# Interface edits in an antibody Fv designed against a DUF2007 protein

The target is a DUF2007 domain-containing protein from Gammaproteobacteria.

Target sequence: MKPVYHPQNTIEAHLIRGMLAQQGIECVIQGEYLQGGLGELPMAGTLAVLVSENTFDSAREIIASYEQSLLA

Starting Fv, numbered sequentially along each chain: VH: EVQLVESGGGVVQPGRSLRLSCAASGFTFSISYMHWVRQAPGKGLEWVAVIGHNGDQKYYADSVKGRFTISRDNSKSTLYLQMNNLRAEDTAVYYCARAGYPDDELTGYLSSTFDYWGQGTLVTVSS VL: QSVLTQPPSVSAAPGQKVTISCSGSSSNIGLLGVSWYQQLPGTAPKLLIYDNNKRPSGIPDRFSGSKSGTSATLGITGLQTGDEADYYCGTWDVRLNAWVFGGGTKLTVL

Computed backbone of the complex, before any changes:
């Protein structure tokens, strides 16, 4: 499993999951529940979307299209 | 069985405030994404707001930004909508809706959402 | 007006088929899955189709969905009088950071 994107929050994380799922790419959202835990510090950049190495390049293309949409 | 029950609607004058509640049961509320959606009489659906499962991430429709606040109390399994400075155009049935994300991987994605809805509570803003 | 565009109404006879279109853009339908909602008169909306073409348990297979580019389509075959309802498409828009619905389509079964 390899990180393909670092979302700003869990809503963005799940938007990315949805985009990948439409193309049959499974992912894991690492750090999702750390943001709300007592005794754990919320830290920027602790969320990551992980994909298999076999699907990394395909996932990056989808995410690049999303990132391009944000720049407009 | 998933149940969402809205309350707190009523008739209020413009400029006043109202707080809606949505009592949730039959699922793990503390991991669910929750939304408010409204429908003016005889009109279509209008999305109002979303709140993430821990309460930190919130987005609002432009029509309500700065006036409405979405919040939740996971210990009470309750979603809230604080509505300030109400206007005539806020008159609507307000629905509480669950995103079908955390309880079912087939319907758990934010973008394929609103698998359960309450029956709504009516807010009428008139002078 | 609505970010997603639907025809205001469609109609057909019982047993026939209809399609309902939903037109969006590259910041919504072009990126994310579309869901469809049925609202029977006097009731709350009900999820009918999610992730473009998937049916929740209990939705009959005469309801179908598809997506092409920035447009989505709901198909209904074998129309019944109980299908008279308003139908809404919806998805997230990444530029608005908001959920968006179509304006709704009233289906009349004549």

All structures and outcomes are computational predictions, and none has been confirmed by experiment.

## Round 1: light-chain W92D

W92D replaces light-chain Trp92, which rests against target Leu15 from CDR-L3. Predicted affinity decreases sharply, and the starting design remains the baseline. The variant cannot be placed reliably on the target, probably because a small, charged aspartate cannot cover a leucine as the indole ring does.

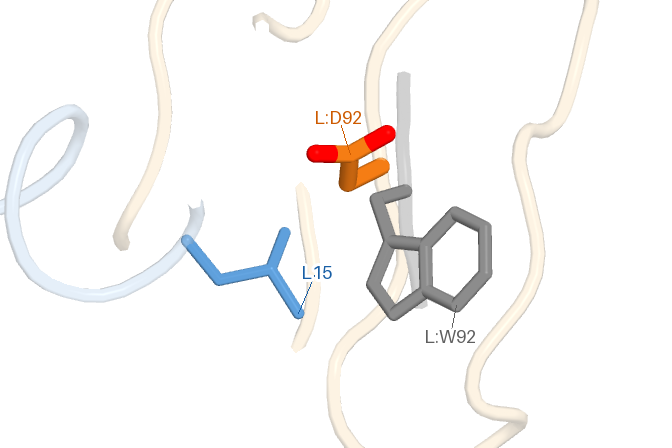
Light-chain W92D beside target Leu15, with the old side chain in gray, the new one in orange and the target in blue. Dashes in these pictures mark polar contacts in a single prediction; some don't hold up in repeat predictions, and the text doesn't count them.

## Round 2: light-chain L31H

In CDR-L1, light-chain Leu31 contacts target Tyr66 and hydrogen-bonds through its backbone to target Gln22. With L31H, computed binding goes down steeply, and the edit is dropped. No dependable binding mode emerges, suggesting that a polar, flat imidazole is a poor substitute for leucine here.

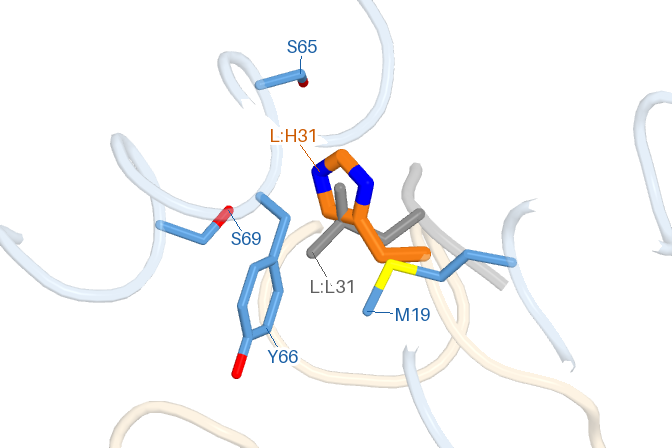
Light-chain L31H with target Met19, Ser65, Tyr66 and Ser69.

## Round 3: heavy-chain G52I and light-chain N97F

G52I replaces heavy-chain Gly52 in CDR-H2, which only grazes target Ile11, while N97F replaces light-chain Asn97 in CDR-L3, which has no persistent contact. Predicted affinity increases, and the double variant becomes the baseline.

Both new side chains pack against target Ile11, as light-chain Trp92 now does. Heavy-chain Gln57 trades its contact with Ile11 for a hydrogen bond to the backbone of target Thr10, and heavy-chain Tyr33 stops packing against that threonine. Fuller burial of Ile11 is the likely benefit, although this round cannot divide the credit between the edits.

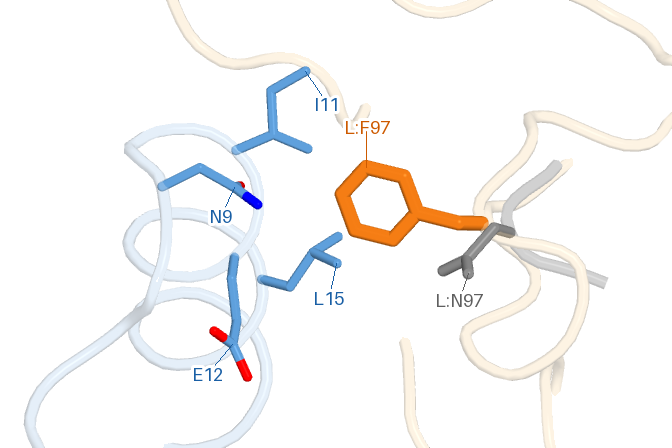
Light-chain N97F with target Asn9, Ile11, Glu12 and Leu15.

## Round 4: heavy-chain L110I and light-chain L32G

Heavy-chain Leu110 in CDR-H3 brushes target His14, and light-chain Leu32 in CDR-L1 lies against target Leu15 and Met19. Combining L110I with L32G is predicted to be severely damaging, so neither is kept. The modelled complex becomes uncertain. Glycine may leave a hydrophobic patch uncovered and loosen the loop, but the altered branching at heavy-chain position 110 could also contribute.

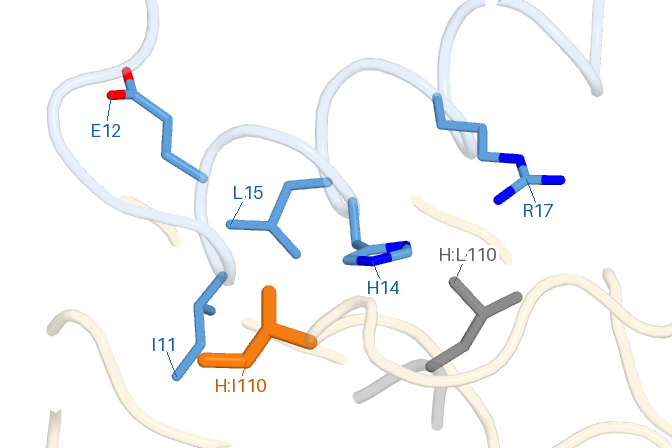
Heavy-chain L110I, overlaid on the baseline pose, near target Ile11, His14 and Leu15.

## Round 5: heavy-chain H53Y

H53Y enlarges the ring of heavy-chain His53, a CDR-H2 residue touching target Tyr33. The edit is predicted to be tolerated, with no clear gain, and the baseline keeps histidine. Tyrosine makes the same contact, so either ring appears sufficient.

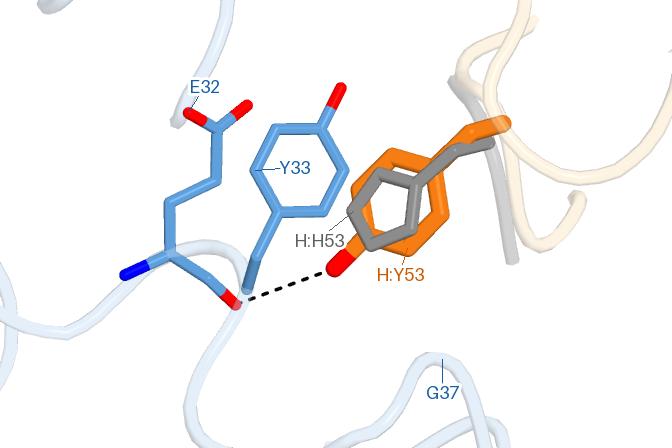
Heavy-chain H53Y with target Glu32, Tyr33 and Gly37.

## Round 6: light-chain F97N

F97N returns light-chain Phe97, which sits against target Ile11, to asparagine while heavy-chain Ile52 stays in place. Computed binding goes down greatly, and Phe97 is retained.

Asparagine makes no lasting contact, and heavy-chain Tyr33 and light-chain Trp92 both lose touch with target Ile11. Heavy-chain Gln57 returns to Ile11 and gives up its bond to the target Thr10 backbone. This reversal isolates the value of Phe97, which seems both to cover Ile11 and to organize the packing around it.

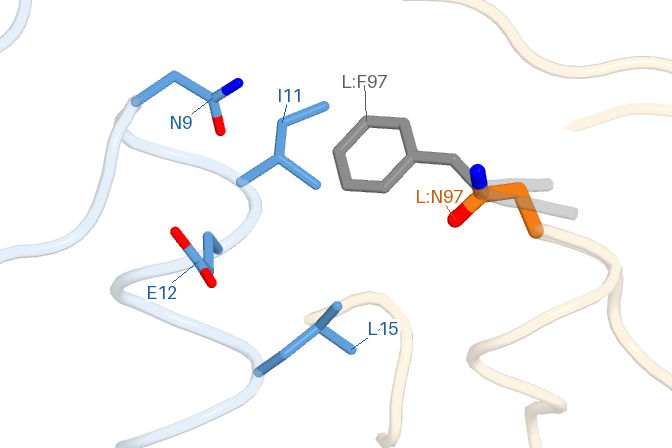
Light-chain F97N with target Asn9, Ile11, Glu12 and Leu15.

## Round 7: heavy-chain I52H and L110T

I52H and L110T put polar residues in place of heavy-chain Ile52, which contacts target Ile11, and Leu110, which skims target His14. Predicted affinity decreases, leaving the baseline unchanged. Heavy-chain His52 meets target Thr10 instead, while Thr110 reaches target Ile11. More polar surroundings for that isoleucine may explain the loss, though the two effects cannot be separated.

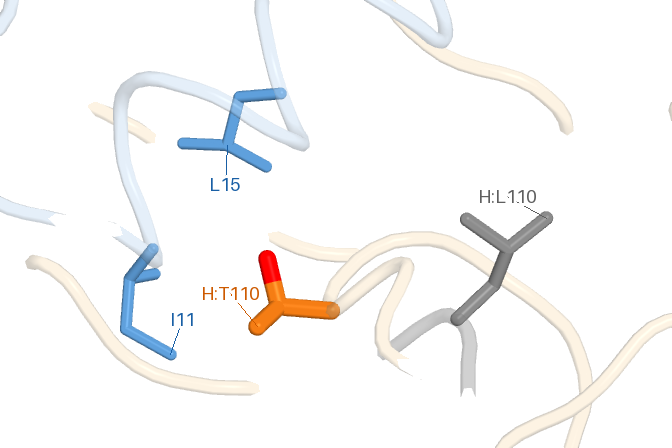
Heavy-chain L110T near target Ile11 and Leu15, with the earlier binder overlaid on the new pose.

## Round 8: heavy-chain Y33F

Heavy-chain Tyr33 in CDR-H1 hydrogen-bonds to target Thr10 and contacts target Ile11 and His14. Y33F, which removes only its hydroxyl, is predicted to be advantageous and joins the baseline.

The hydrogen bond disappears, but the ring keeps its other contacts, and both it and heavy-chain Ile52 now pack against target Thr10. A hydrogen bond at an interface must repay the cost of shedding water, and closer nonpolar packing is plausibly worth more here.

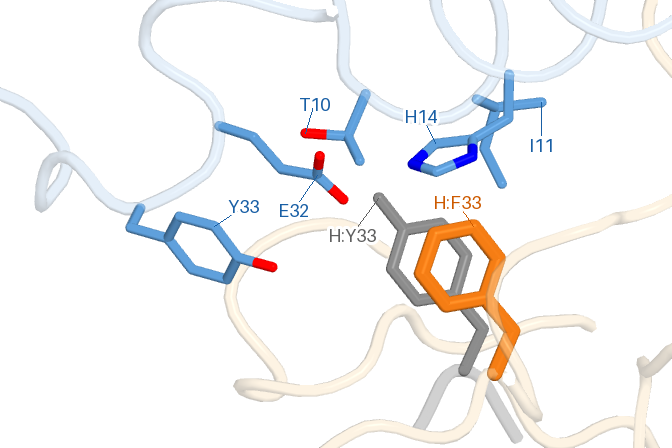
Heavy-chain Y33F with target Thr10, Ile11 and His14.

## Round 9: light-chain L32Q

L32Q introduces an amide at light-chain Leu32, which touches target Leu15 and Met19. Computed binding is essentially unchanged, and leucine stays. Glutamine keeps the Leu15 contact but not the one with Met19, and light-chain Leu31 loses its backbone bond to target Gln22. The glutamine methylenes may supply enough packing, which the glycine of round 4 cannot offer.

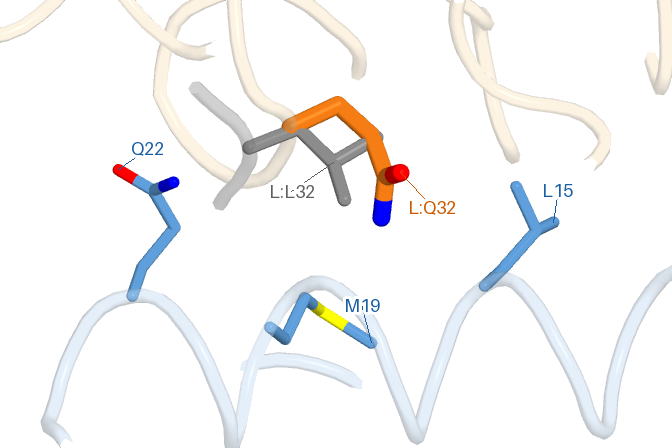
Light-chain L32Q with target Leu15, Met19 and Gln22.

## Round 10: light-chain L31F and F97I

Light-chain Leu31 contacts target Tyr66 and Ser69 and bonds through its backbone to target Gln22, while light-chain Phe97 covers target Ile11. When L31F and F97I are made together, predicted affinity decreases drastically, and both are discarded. No trustworthy pose is found. A ring may crowd position 31, isoleucine may underfill position 97, or both.

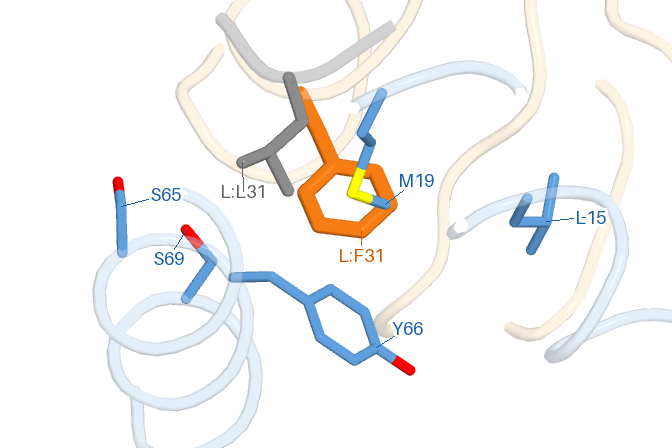
Light-chain L31F, overlaid on the baseline pose, near target Met19, Tyr66 and Ser69.

## Round 11: heavy-chain I52T

I52T makes heavy-chain Ile52, now against target Thr10 and Ile11, smaller and more polar while preserving its branching. The edit is predicted to be highly damaging and is not adopted. Threonine touches the same residues, but heavy-chain Phe33 loses target Ile11. Nonpolar bulk at position 52 probably holds this cluster together, consistent with the histidine result in round 7.

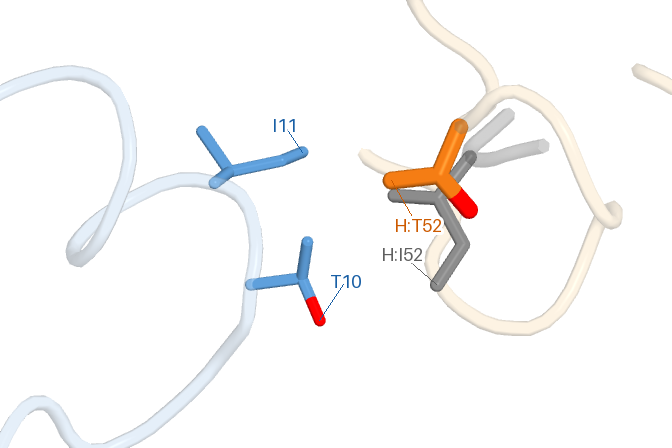
Heavy-chain I52T with target Thr10 and Ile11.

## Round 12: heavy-chain Y109K and light-chain L31G

Y109K replaces heavy-chain Tyr109 in CDR-H3, which lies against target His14 and Arg17. L31G strips the side chain from light-chain Leu31, the partner of target Gln22, Tyr66 and Ser69. Computed binding goes down sharply, and the baseline stands.

The binder shifts on the target. Lysine keeps the His14 contact and forms a salt bridge with target Glu32, but glycine scarcely reaches target Met19, and light-chain Ser26 loses a backbone bond to target Ser69. Losing Leu31 is a plausible cause given rounds 2 and 10, although the missing tyrosine ring may matter too.

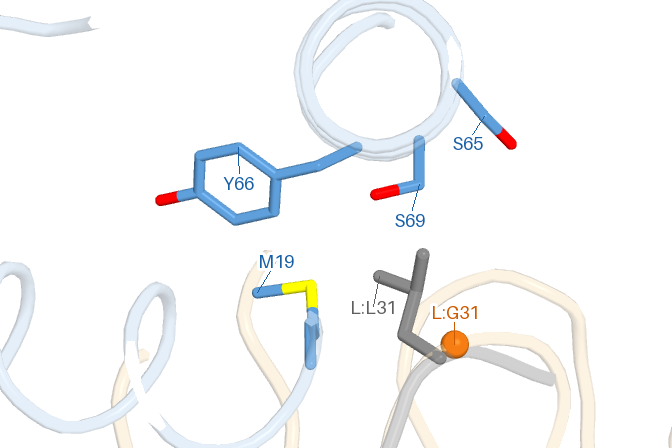
Light-chain L31G with target Met19, Ser65, Tyr66 and Ser69.

## Round 13: heavy-chain V50M

V50M lengthens heavy-chain Val50, a CDR-H2 residue in marginal contact with target Ile11. A large decrease in predicted affinity follows, so valine is kept. Methionine does pack against Ile11, while heavy-chain Tyr109 loses target Arg17. These contacts do not explain so large a drop, though the site may already be too full for a longer side chain.

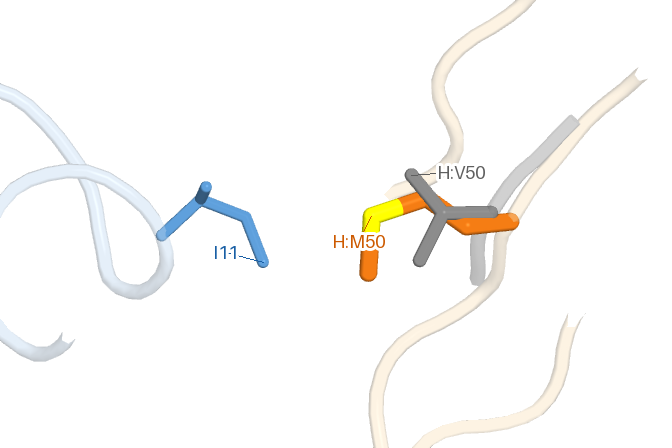
Heavy-chain V50M with target Ile11.

## Round 14: heavy-chain Q57E

Heavy-chain Gln57 in CDR-H2 touches target Thr10 and hydrogen-bonds to both its backbone and its side chain. With Q57E, computed binding goes up, and the edit enters the baseline.

Glutamate preserves these interactions and adds contact with target Asn9. Elsewhere, heavy-chain His53 regains target Tyr33 and heavy-chain Tyr109 loses target His14. A carboxylate may accept stronger hydrogen bonds than the amide, particularly near the start of a helix, where backbone NH groups are exposed.

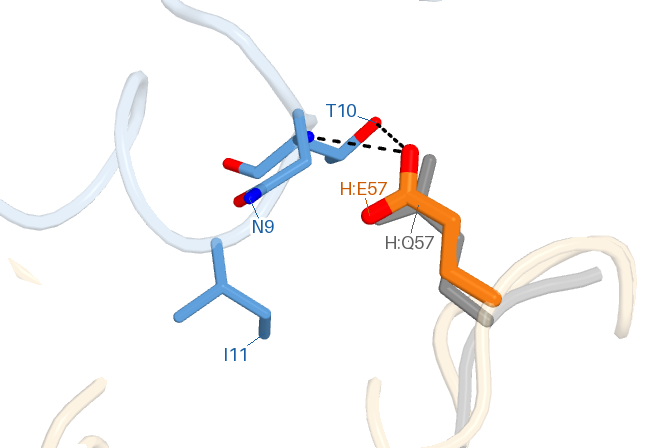
Heavy-chain Q57E with target Asn9, Thr10 and Ile11.

## Round 15: light-chain G33V

G33V adds a side chain at light-chain Gly33 in CDR-L1, which lightly touches target Gln22. Predicted affinity holds about level, and the baseline keeps glycine. Valine packs against Gln22, but a nonpolar contact with this polar residue apparently adds little.

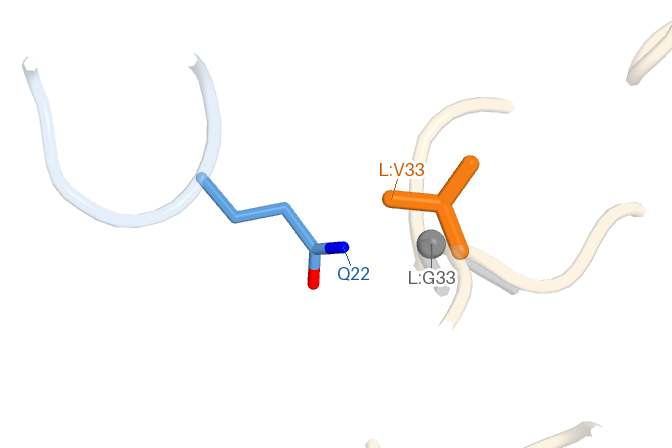
Light-chain G33V with target Gln22.

## Round 16: heavy-chain Y59M

Y59M substitutes a flexible chain for heavy-chain Tyr59, which flanks target Ile11 from CDR-H2. The edit is predicted to be damaging and is set aside.

Methionine still touches Ile11, but heavy-chain Phe33 and light-chain Trp92 no longer do. Heavy-chain Glu57 gains contact with Ile11 and a bond to its backbone, while light-chain Leu31 gains target Ser65 and loses its bond to target Gln22. The rigid ring likely supports the surrounding aromatic packing better than methionine can.

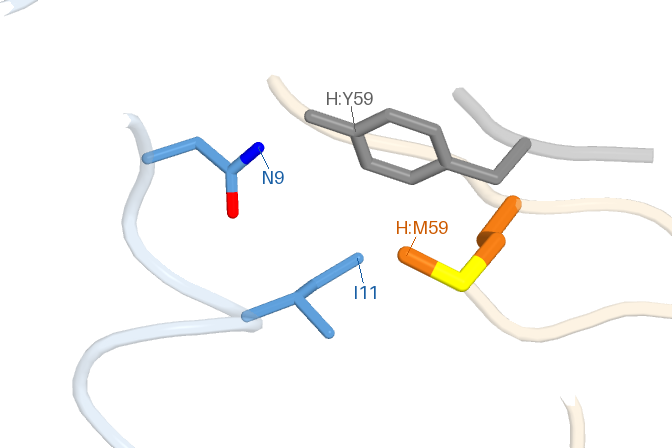
Heavy-chain Y59M with target Asn9 and Ile11.

## Final design and target preferences

The best design carries heavy-chain Y33F, G52I and Q57E with light-chain N97F. Its predicted affinity is far higher than that of the start, and its interface is modelled with confidence.

Final sequence: VH: EVQLVESGGGVVQPGRSLRLSCAASGFTFSISFMHWVRQAPGKGLEWVAVIIHNGDEKYYADSVKGRFTISRDNSKSTLYLQMNNLRAEDTAVYYCARAGYPDDELTGYLSSTFDYWGQGTLVTVSS VL: QSVLTQPPSVSAAPGQKVTISCSGSSSNIGLLGVSWYQQLPGTAPKLLIYDNNKRPSGIPDRFSGSKSGTSATLGITGLQTGDEADYYCGTWDVRLFAWVFGGGTKLTVL

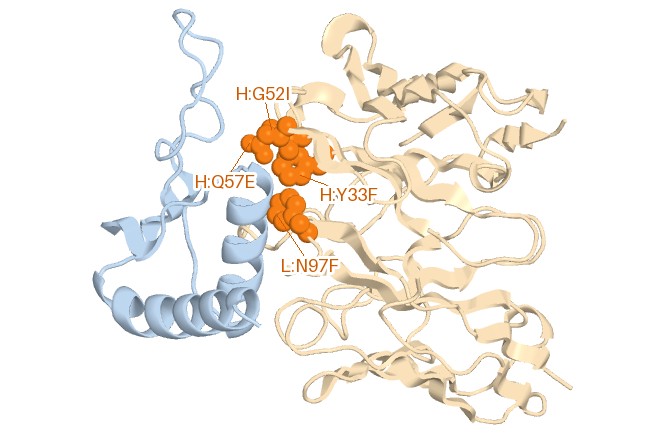
The final complex, with the target in pale blue, the binder in pale orange and side chains that differ from the start as orange spheres.

The predictions favor a snug, nonpolar enclosure for target Ile11. It is built from aromatic rings at heavy-chain positions 33 and 59 and light-chain positions 92 and 97, together with heavy-chain Ile52 and a compact Val50. Beside target Thr10, they prefer heavy-chain Glu57 for hydrogen bonding and Phe33, without a hydroxyl, for packing. Light-chain Trp92 and Leu32 cover target Leu15, while light-chain Leu31 meets target Tyr66, and every variant lacking Leu31 has much lower computed binding.

There is latitude for tyrosine at heavy-chain position 53, and for glutamine at light-chain position 32 or valine at 33. The predictions disfavor polar replacements in the Ile11 enclosure, loss of its rings and a longer side chain at heavy-chain position 50, even when the variant gains a new contact.